# Editing a nanobody against 6-carboxy-5,6,7,8-tetrahydropterin synthase

The starting design is a 117-residue nanobody with no convincing predicted position on its target, the enzyme 6-carboxy-5,6,7,8-tetrahydropterin synthase. Every structure and outcome here comes from computation, and none has been measured.

Target sequence: MSDNVPTVGLPPGSFTIGKSFSFEAGHQLPGLPIGHKCARGHGHSYRVEVILTCGTLAPPGFVTDFGDLSPFKDFIDEHLDHRNLHEVLPVEPTAELIAQYLAGWFLQHLEPALPGRLMAVCVYETATSWARFDVVRNA

Starting nanobody: EVQLVESGGGLVQPGGSLTLSCAASGFTSSSNFMAWYRQAPGKKRELVAFILRKGKAYYMDSVKGRFTISRDNAKNSVYLQMNSLRAEDTAVYYCAADNLYVFSTSWGQGTLVTVSS

In silico complex, binder last:
Amino acid sequence: MSDNVPTVGLPPGSFTIGKSFSFEAGHQLPGLPIGHKCARGHGHSYRVEVILTCGTLAPPGFVTDFGDLSPFKDFIDEHLDHRNLHEVLPVEPTAELIAQYLAGWFLQHLEPALPGRLMAVCVYETATSWARFDVVRNA
Amino acid sequence: EVQLVESGGGLVQPGGSLTLSCAASGFTSSSNFMAWYRQAPGKKRELVAFILRKGKAYYMDSVKGRFTISRDNAKNSVYLQMNSLRAEDTAVYYCAADNLYVFSTSWGQGTLVTVSS
């Protein structure tokens, strides 16, 4: 039990939180003939979910204050939103590689400022189609 | 090919001030993300502050109100104004920038800041 948060009488366990952010972006569809209805390119409404955990809750009882995730939203808004992802990402803009790219940025630049730790990033291309990148940590 | 060169470190008394500068070269466009990190002897490198291309800045709690990060996109440079310095701020300070074309973070050589009572 953590000395930072009262826990008398509560069951033992662990905590996981998530927060989602959205952005609009597209990529060219290669190989389509001129005049094809999809030749003008395609946009996607992406949803990005970050999933965090911690060993011990930070006062007043947080894995991480949800408001402290705003730098991630601001990064997405400035660099991915309303962009052609082939132009702004150094990788193919598949949901898998977008998730990995965003996890890399989060781990390097935002996580050190947070009491929580990133477990995963999920990227949804539709409500039902998603990719998840799980963070691996060495001992 | 991105190169980052820090300057402005030195010895300062507690309560004093220093300004660190970092000049970046080799970008095809302004970096979207620039930051200052620091590493004290025997400790992990830790983020101090970062600034996005449009100037929005973020700070660690330990430096909020004392440090100010800024950038000059025309010069492709980032600055850290450090005020009210404490012994705990003693570290090698590193400039970092992301190069979105190659999905990598570039690092400078570091500049030593020593705060000695």
């Amino acid at each position: 039990m953590s000395d930072n948060v009262p826990t008398v009488g509560l069951p033992p366990g662990s905590f996981t939180i998530g927060k989602s952010f959205s952005f609009e972006a597209g990529h060219q569809l290669p190989g389509l003939p001129i005049g094809h209805k999809c030749a003008r390119g395609h946009g996607h409404s992406y949803r990005v979910e970050v999933i965090l955990t911690c060993g011990t809750l930070a006062p007043p009882g947080f894995v991480t204050d949800f408001g402290d995730l705003s730098p991630f939203k601001d990064f997405i808004d400035e660099h991915l939103d309303h962009r052609n992802l082939h132009e702004v990402l150094p990788v193919e803009p598949t949901a898998e590689l977008i998730a990995q790219y965003l996890a890399g940025w989060f781990l390097q630049h935002l996580e050190p400022a947070l009491p929580g730790r990133l477990m995963a990033v999920c990227v949804y291309e539709t409500a039902t189609s998603w990719a998840r990148f799980d963070v691996v940590r060495n001992a | 090919e991105v190169q980052l060169v820090e300057s402005g470190g030195g010895l300062v008394q507690p309560g004093g001030s220093l300004t660190l500068s970092c000049a970046a070269s080799g970008f095809t466009s302004s970096s979207n993300f620039m930051a200052w990190y620091r590493q004290a002897p025997g400790k992990k490198r830790e983020l101090v502050a970062f600034i996005l291309r449009k100037g929005k800045a973020y700070y660690m709690d330990s430096v909020k109100g004392r440090f100010t990060i800024s950038r000059d996109n025309a010069k492709n440079s980032v600055y850290l104004q450090m005020n009210s310095l404490r012994a705990e701020d003693t570290a090698v300070y590193y400039c970092a920038a992301d190069n979105l074309y190659v999905f990598s973070t570039s690092w400078g050589q570091g500049t030593l800041v020593t705060v000695s009572s």

Each mutant is built on the working design, the best one so far, and compared with it. Residues are numbered sequentially along each chain, without an antibody numbering scheme.

## Y58→F and F103→W

Q: What happens when Y58→F removes a hydroxyl from CDR2 and F103→W enlarges a ring in CDR3?

A: The pair is predicted to be deleterious. Neither design can be placed reliably on the target, so contacts offer no explanation. The starting design stays.

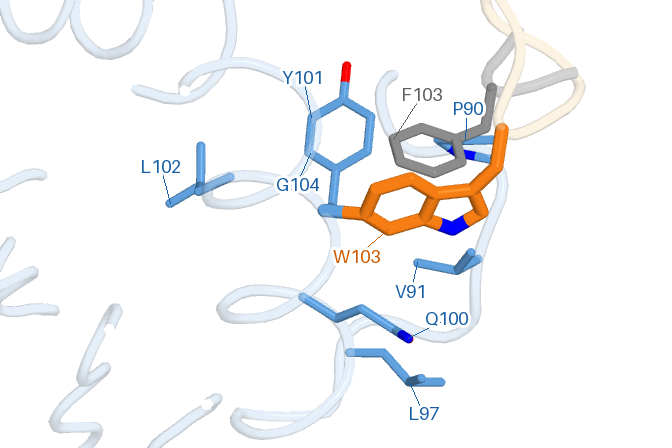
F103→W near target residues P90, V91 and Y101, with the old side chain gray, the new one orange and the target's residues blue. Dashes in these pictures mark polar contacts in a single prediction; some don't hold up in repeat predictions, and the text doesn't count them.

## L52→Y

Q: How does L52→Y, from a branched side chain to an aromatic one, fare in CDR2?

A: This edit is predicted to be deleterious and is dropped. The nanobody still has no settled position, leaving the cause unclear.

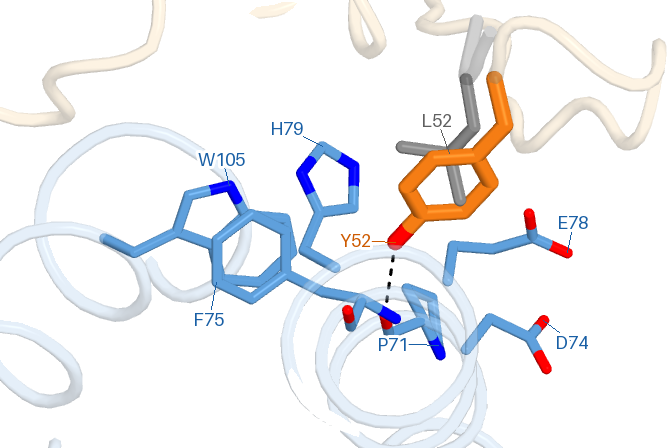
L52→Y with target residues D74, F75, E78 and H79.

## N32→R

Q: What does N32→R do by putting a long, positive side chain in CDR1?

A: It is predicted to be beneficial, and R32 joins the working design. The nanobody now takes a definite position, with R32 grazing the target's H79 and V88. Arginine's reach may help, though such light contact is at best a partial explanation.

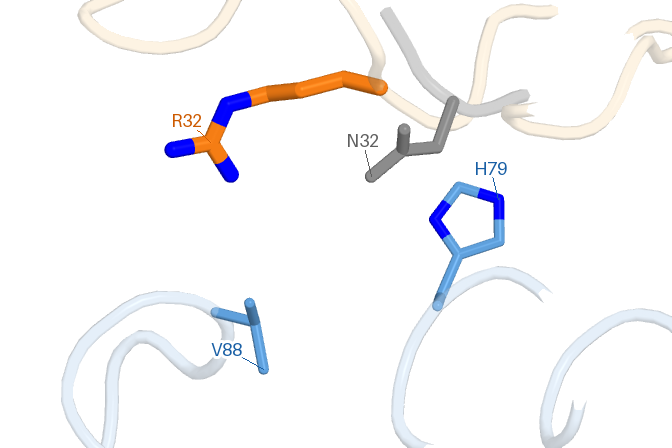
N32→R beside target residues H79 and V88.

## Y101→I

Q: What comes of Y101→I, which puts a smaller, nonpolar side chain in the binder's CDR3?

A: The prediction is beneficial, so I101 is kept. Neither residue holds a consistent contact with the target at this stage, and the binder's R53 stops resting against target E78. The contacts do not explain the gain.

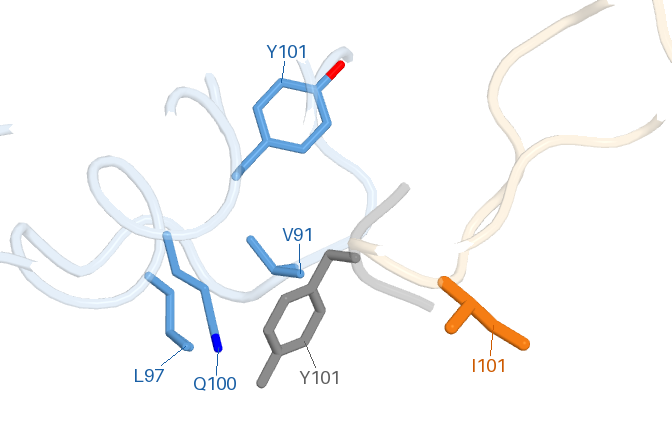
Binder edit Y101→I near the target's V91, L97, Q100 and Y101.

## I101→R

Q: And if I101→R places a charge at that same position?

A: The mutant is predicted to be strongly deleterious. Although I101 had no lasting target contact when introduced, arginine leaves the nanobody's placement uncertain. A compact hydrophobic residue may support the loop's shape better than either tyrosine or arginine. I101 stays.

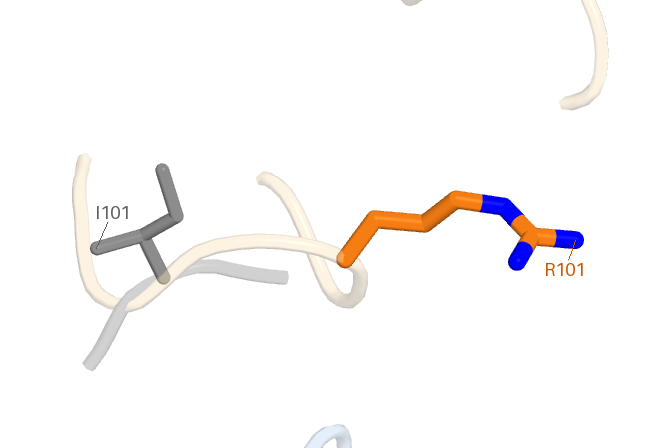
I101→R, laid onto the earlier design's pose, with no target residue close enough to draw.

## N99→K and F103→L

Q: How does CDR3 respond to an added charge, N99→K, and the removal of a ring, F103→L?

A: Together they are predicted to be beneficial, and both carry forward. A faint contact with target P90 passes from binder position 99 to 103. Leucine suits proline's nonpolar ring, but neither edit can be credited separately.

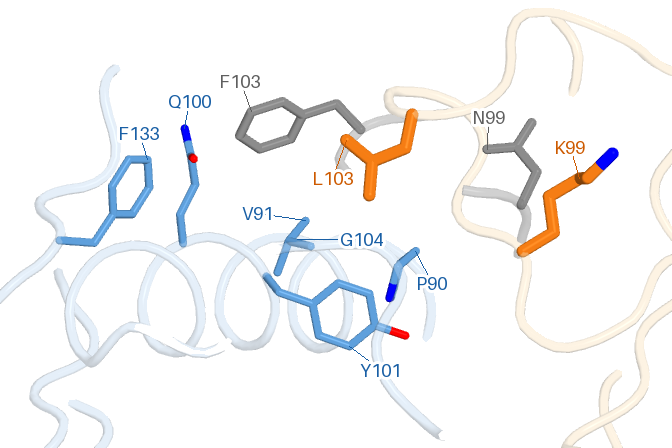
N99→K and F103→L with target residues including P90, Y101 and G104.

## L52→F

Q: What does L52→F, adding a purely nonpolar ring, do in CDR2?

A: A strongly deleterious effect is predicted, and L52 remains. Leucine nestles against the target's helical residues D74, F75, E78 and H79, whereas the mutant has no dependable placement. Since tyrosine also fares poorly here, a rigid ring may be too bulky.

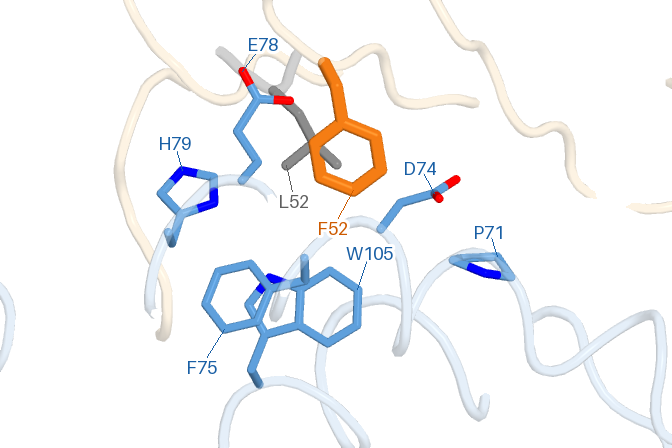
L52→F among target residues D74, F75, E78 and H79.

## R32→N

Q: What if R32→N restores the original CDR1 residue?

A: The reversal is predicted to be strongly deleterious. R32 only brushes target H79, yet without it the model cannot position the nanobody reliably. Arginine stays, having been favored in both directions for reasons its contacts leave unclear.

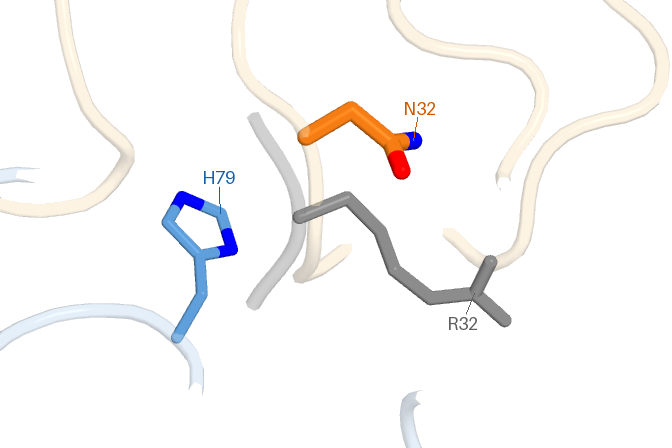
R32→N next to target H79.

## F33→L and T105→S

Q: What follows from trimming two side chains, F33→L in CDR1 and T105→S in CDR3?

A: This combination is predicted to be beneficial and becomes the working design. L33 keeps phenylalanine's contacts with target F75 and W105 but gives up H109, while the binder's L52 loses F75. Binder position 105 has no regular partner before or after. Leucine may fit the aromatic patch more comfortably, although the serine could also contribute.

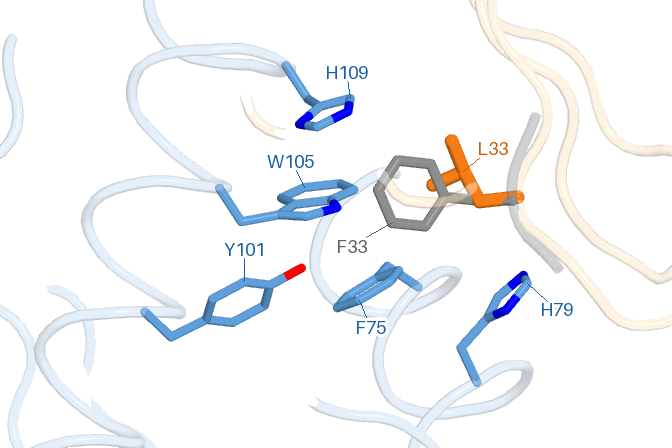
F33→L with target residues F75, W105 and H109.

## R53→P

Q: How does CDR2 take R53→P, which removes a charge and constrains the backbone?

A: Proline is predicted to be strongly deleterious, so R53 is retained. Arginine lies against target E78 and H79 and forms a backbone hydrogen bond with H79, despite the nearby positive charge of target R83. The mutant has no clear placement. Proline lacks both arginine's reach and a backbone NH, which may outweigh any relief from repulsion.

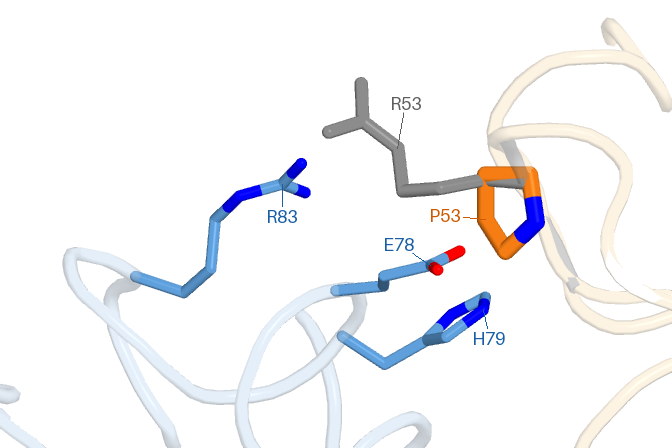
R53→P, laid onto the earlier design's pose, with target E78, H79 and R83.

## F50→T

Q: What is the effect of F50→T, which makes a CDR2 side chain small and polar?

A: It is predicted to be strongly deleterious. F50 presses against the rings of target W105 and H109, and with threonine no reliable complex emerges. Threonine is probably too short to cover that surface. F50 stays.

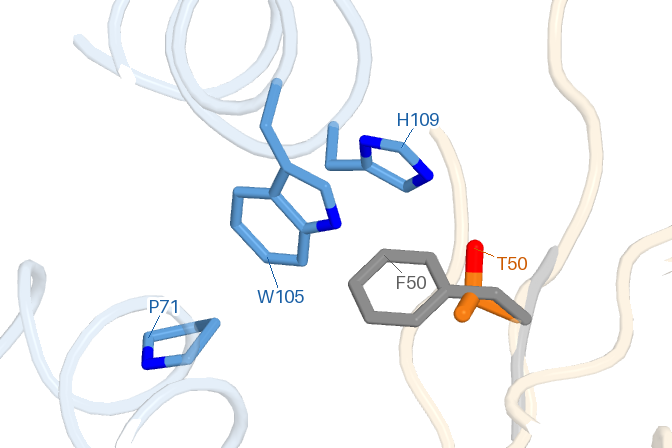
F50→T, laid onto the earlier design's pose, with target P71, W105 and H109.

## S31→R and L52→M

Q: How do two longer side chains fare, S31→R in CDR1 and L52→M in CDR2?

A: The prediction for this pair is strongly deleterious, and neither is kept. Binder position 31 skims target H79 either way. M52 retains target D74 and E78 but trades H79 for F75 and W105. The binder's L33 and M60 also gain contacts, with target H109 and A113 respectively.

In CDR3, however, K99 loses a backbone hydrogen bond that the working design now makes to target Q108, and L100 leaves target G104 and W105. These losses may outweigh the gains.

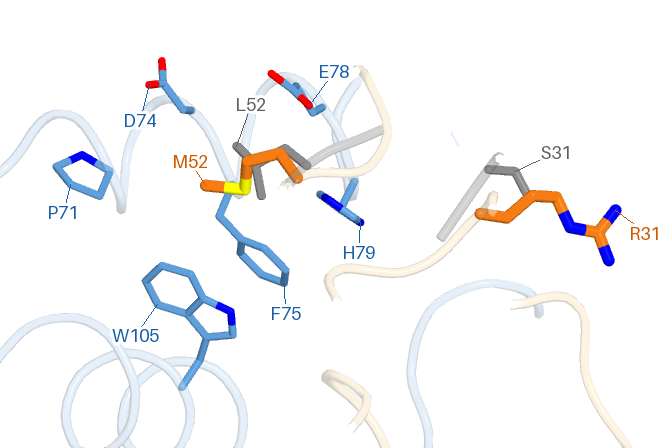
L52→M and S31→R with target residues including F75, H79 and W105.

## F50→Y and L100→M

Q: What about an added hydroxyl in CDR2, F50→Y, with a more flexible chain in CDR3, L100→M?

A: These edits are predicted to be strongly deleterious and are discarded. Y50 still meets target W105 and H109, but M100 loses leucine's hold on target Y101, G104 and W105. The nanobody shifts: its L33, L52 and K99 pick up target H109, F75 and P90 respectively, while K99's backbone bond to Q108 breaks. Disturbed CDR3 packing is a plausible cause, though either edit could be responsible.

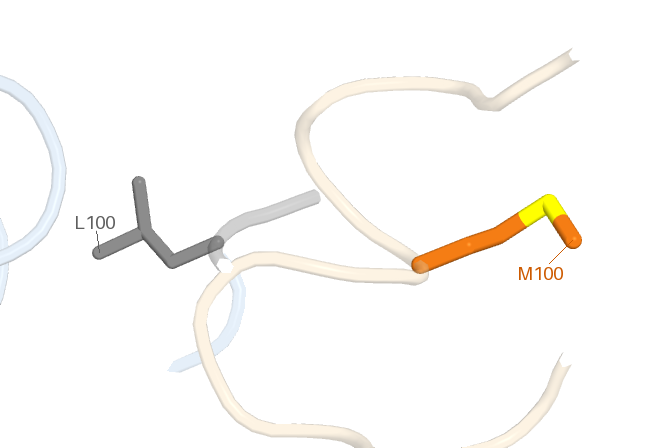
L100→M, with the old binder laid onto the new pose and no target residue close enough to draw.

## L33→Y

Q: What does L33→Y bring to CDR1 with its ring and hydroxyl?

A: The edit is predicted to be deleterious, so L33 remains. Tyrosine keeps target F75 and W105, adds H109 and hydrogen-bonds to W105. Elsewhere, binder Y37 gains a hydrogen bond to target Q108, and binder L52 regains F75. These added contacts do not explain the result, though a ring here may carry a cost in fit.

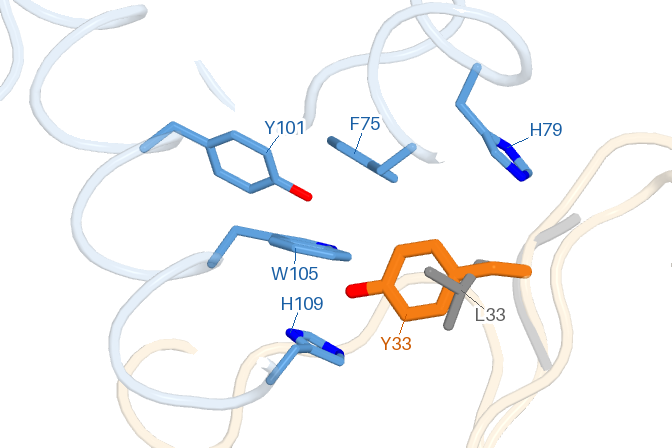
L33→Y with target residues F75, W105 and H109.

## F50→T and I101→K

Q: What happens when F50→T in CDR2 is combined with I101→K in CDR3?

A: The predicted outcome is strongly deleterious, and both are dropped. In the working design, F50 covers target W105 and H109, while I101 now rests on target Q108 and forms a backbone hydrogen bond with it. The mutant cannot be placed with confidence. F50→T does that alone, so lysine's share is unknown.

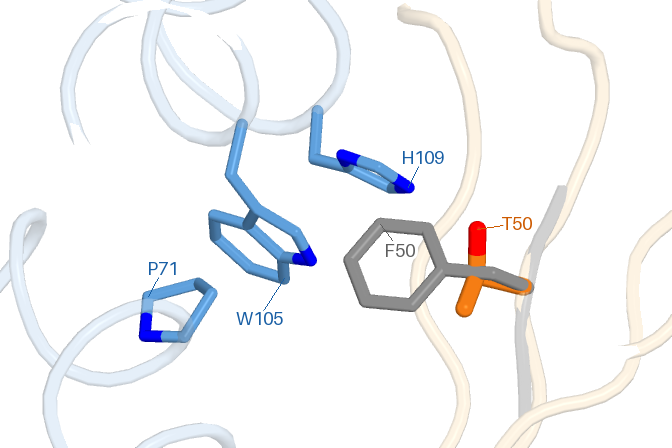
F50→T, laid onto the earlier design's pose, near target P71, W105 and H109.

## The final design: N32→R, F33→L, N99→K, Y101→I, F103→L and T105→S

The best design overall is the mutant that adds F33→L and T105→S. Relative to the start, its six edits together are predicted to be strongly beneficial, and its interface is modelled with confidence.

Final nanobody: EVQLVESGGGLVQPGGSLTLSCAASGFTSSSRLMAWYRQAPGKKRELVAFILRKGKAYYMDSVKGRFTISRDNAKNSVYLQMNSLRAEDTAVYYCAADKLIVLSSSWGQGTLVTVSS

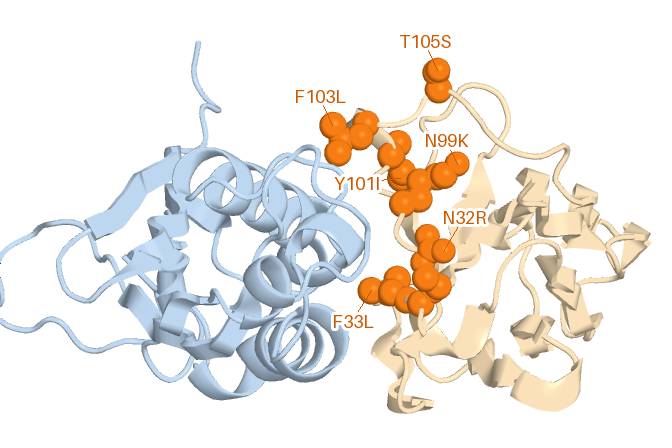
The final complex, with the target pale blue, the binder pale orange and side chains that differ from the start as orange spheres.

## What this target wants from a binder

The predictions favor hydrophobic cover for a largely helical site rich in aromatic residues. The binder's L33, F50 and L100 gather around target W105, with framework L47 against target Q108 and H109, and L103 against target Y101. The binder's K99 and I101 secure CDR3 through backbone hydrogen bonds with target Q108.

CDR2 handles the acidic part of the site. Its L52 lies against target D74, E78 and H79, and its R53 and K54 make backbone hydrogen bonds with H79 and E78 respectively. Target D74 also takes a salt bridge from binder K56 and a hydrogen bond from binder Y58.

On the binder, the predictions favor arginine at 32 and 53, phenylalanine at 50, leucine at 33 and 52, isoleucine at 101 and, less certainly, leucine at 100. They disfavor aromatic rings at 52, tyrosine at 33, threonine at 50, proline at 53 and arginine at 101. Extra contacts alone do not ensure better predicted binding, especially when CDR3 gives up its own.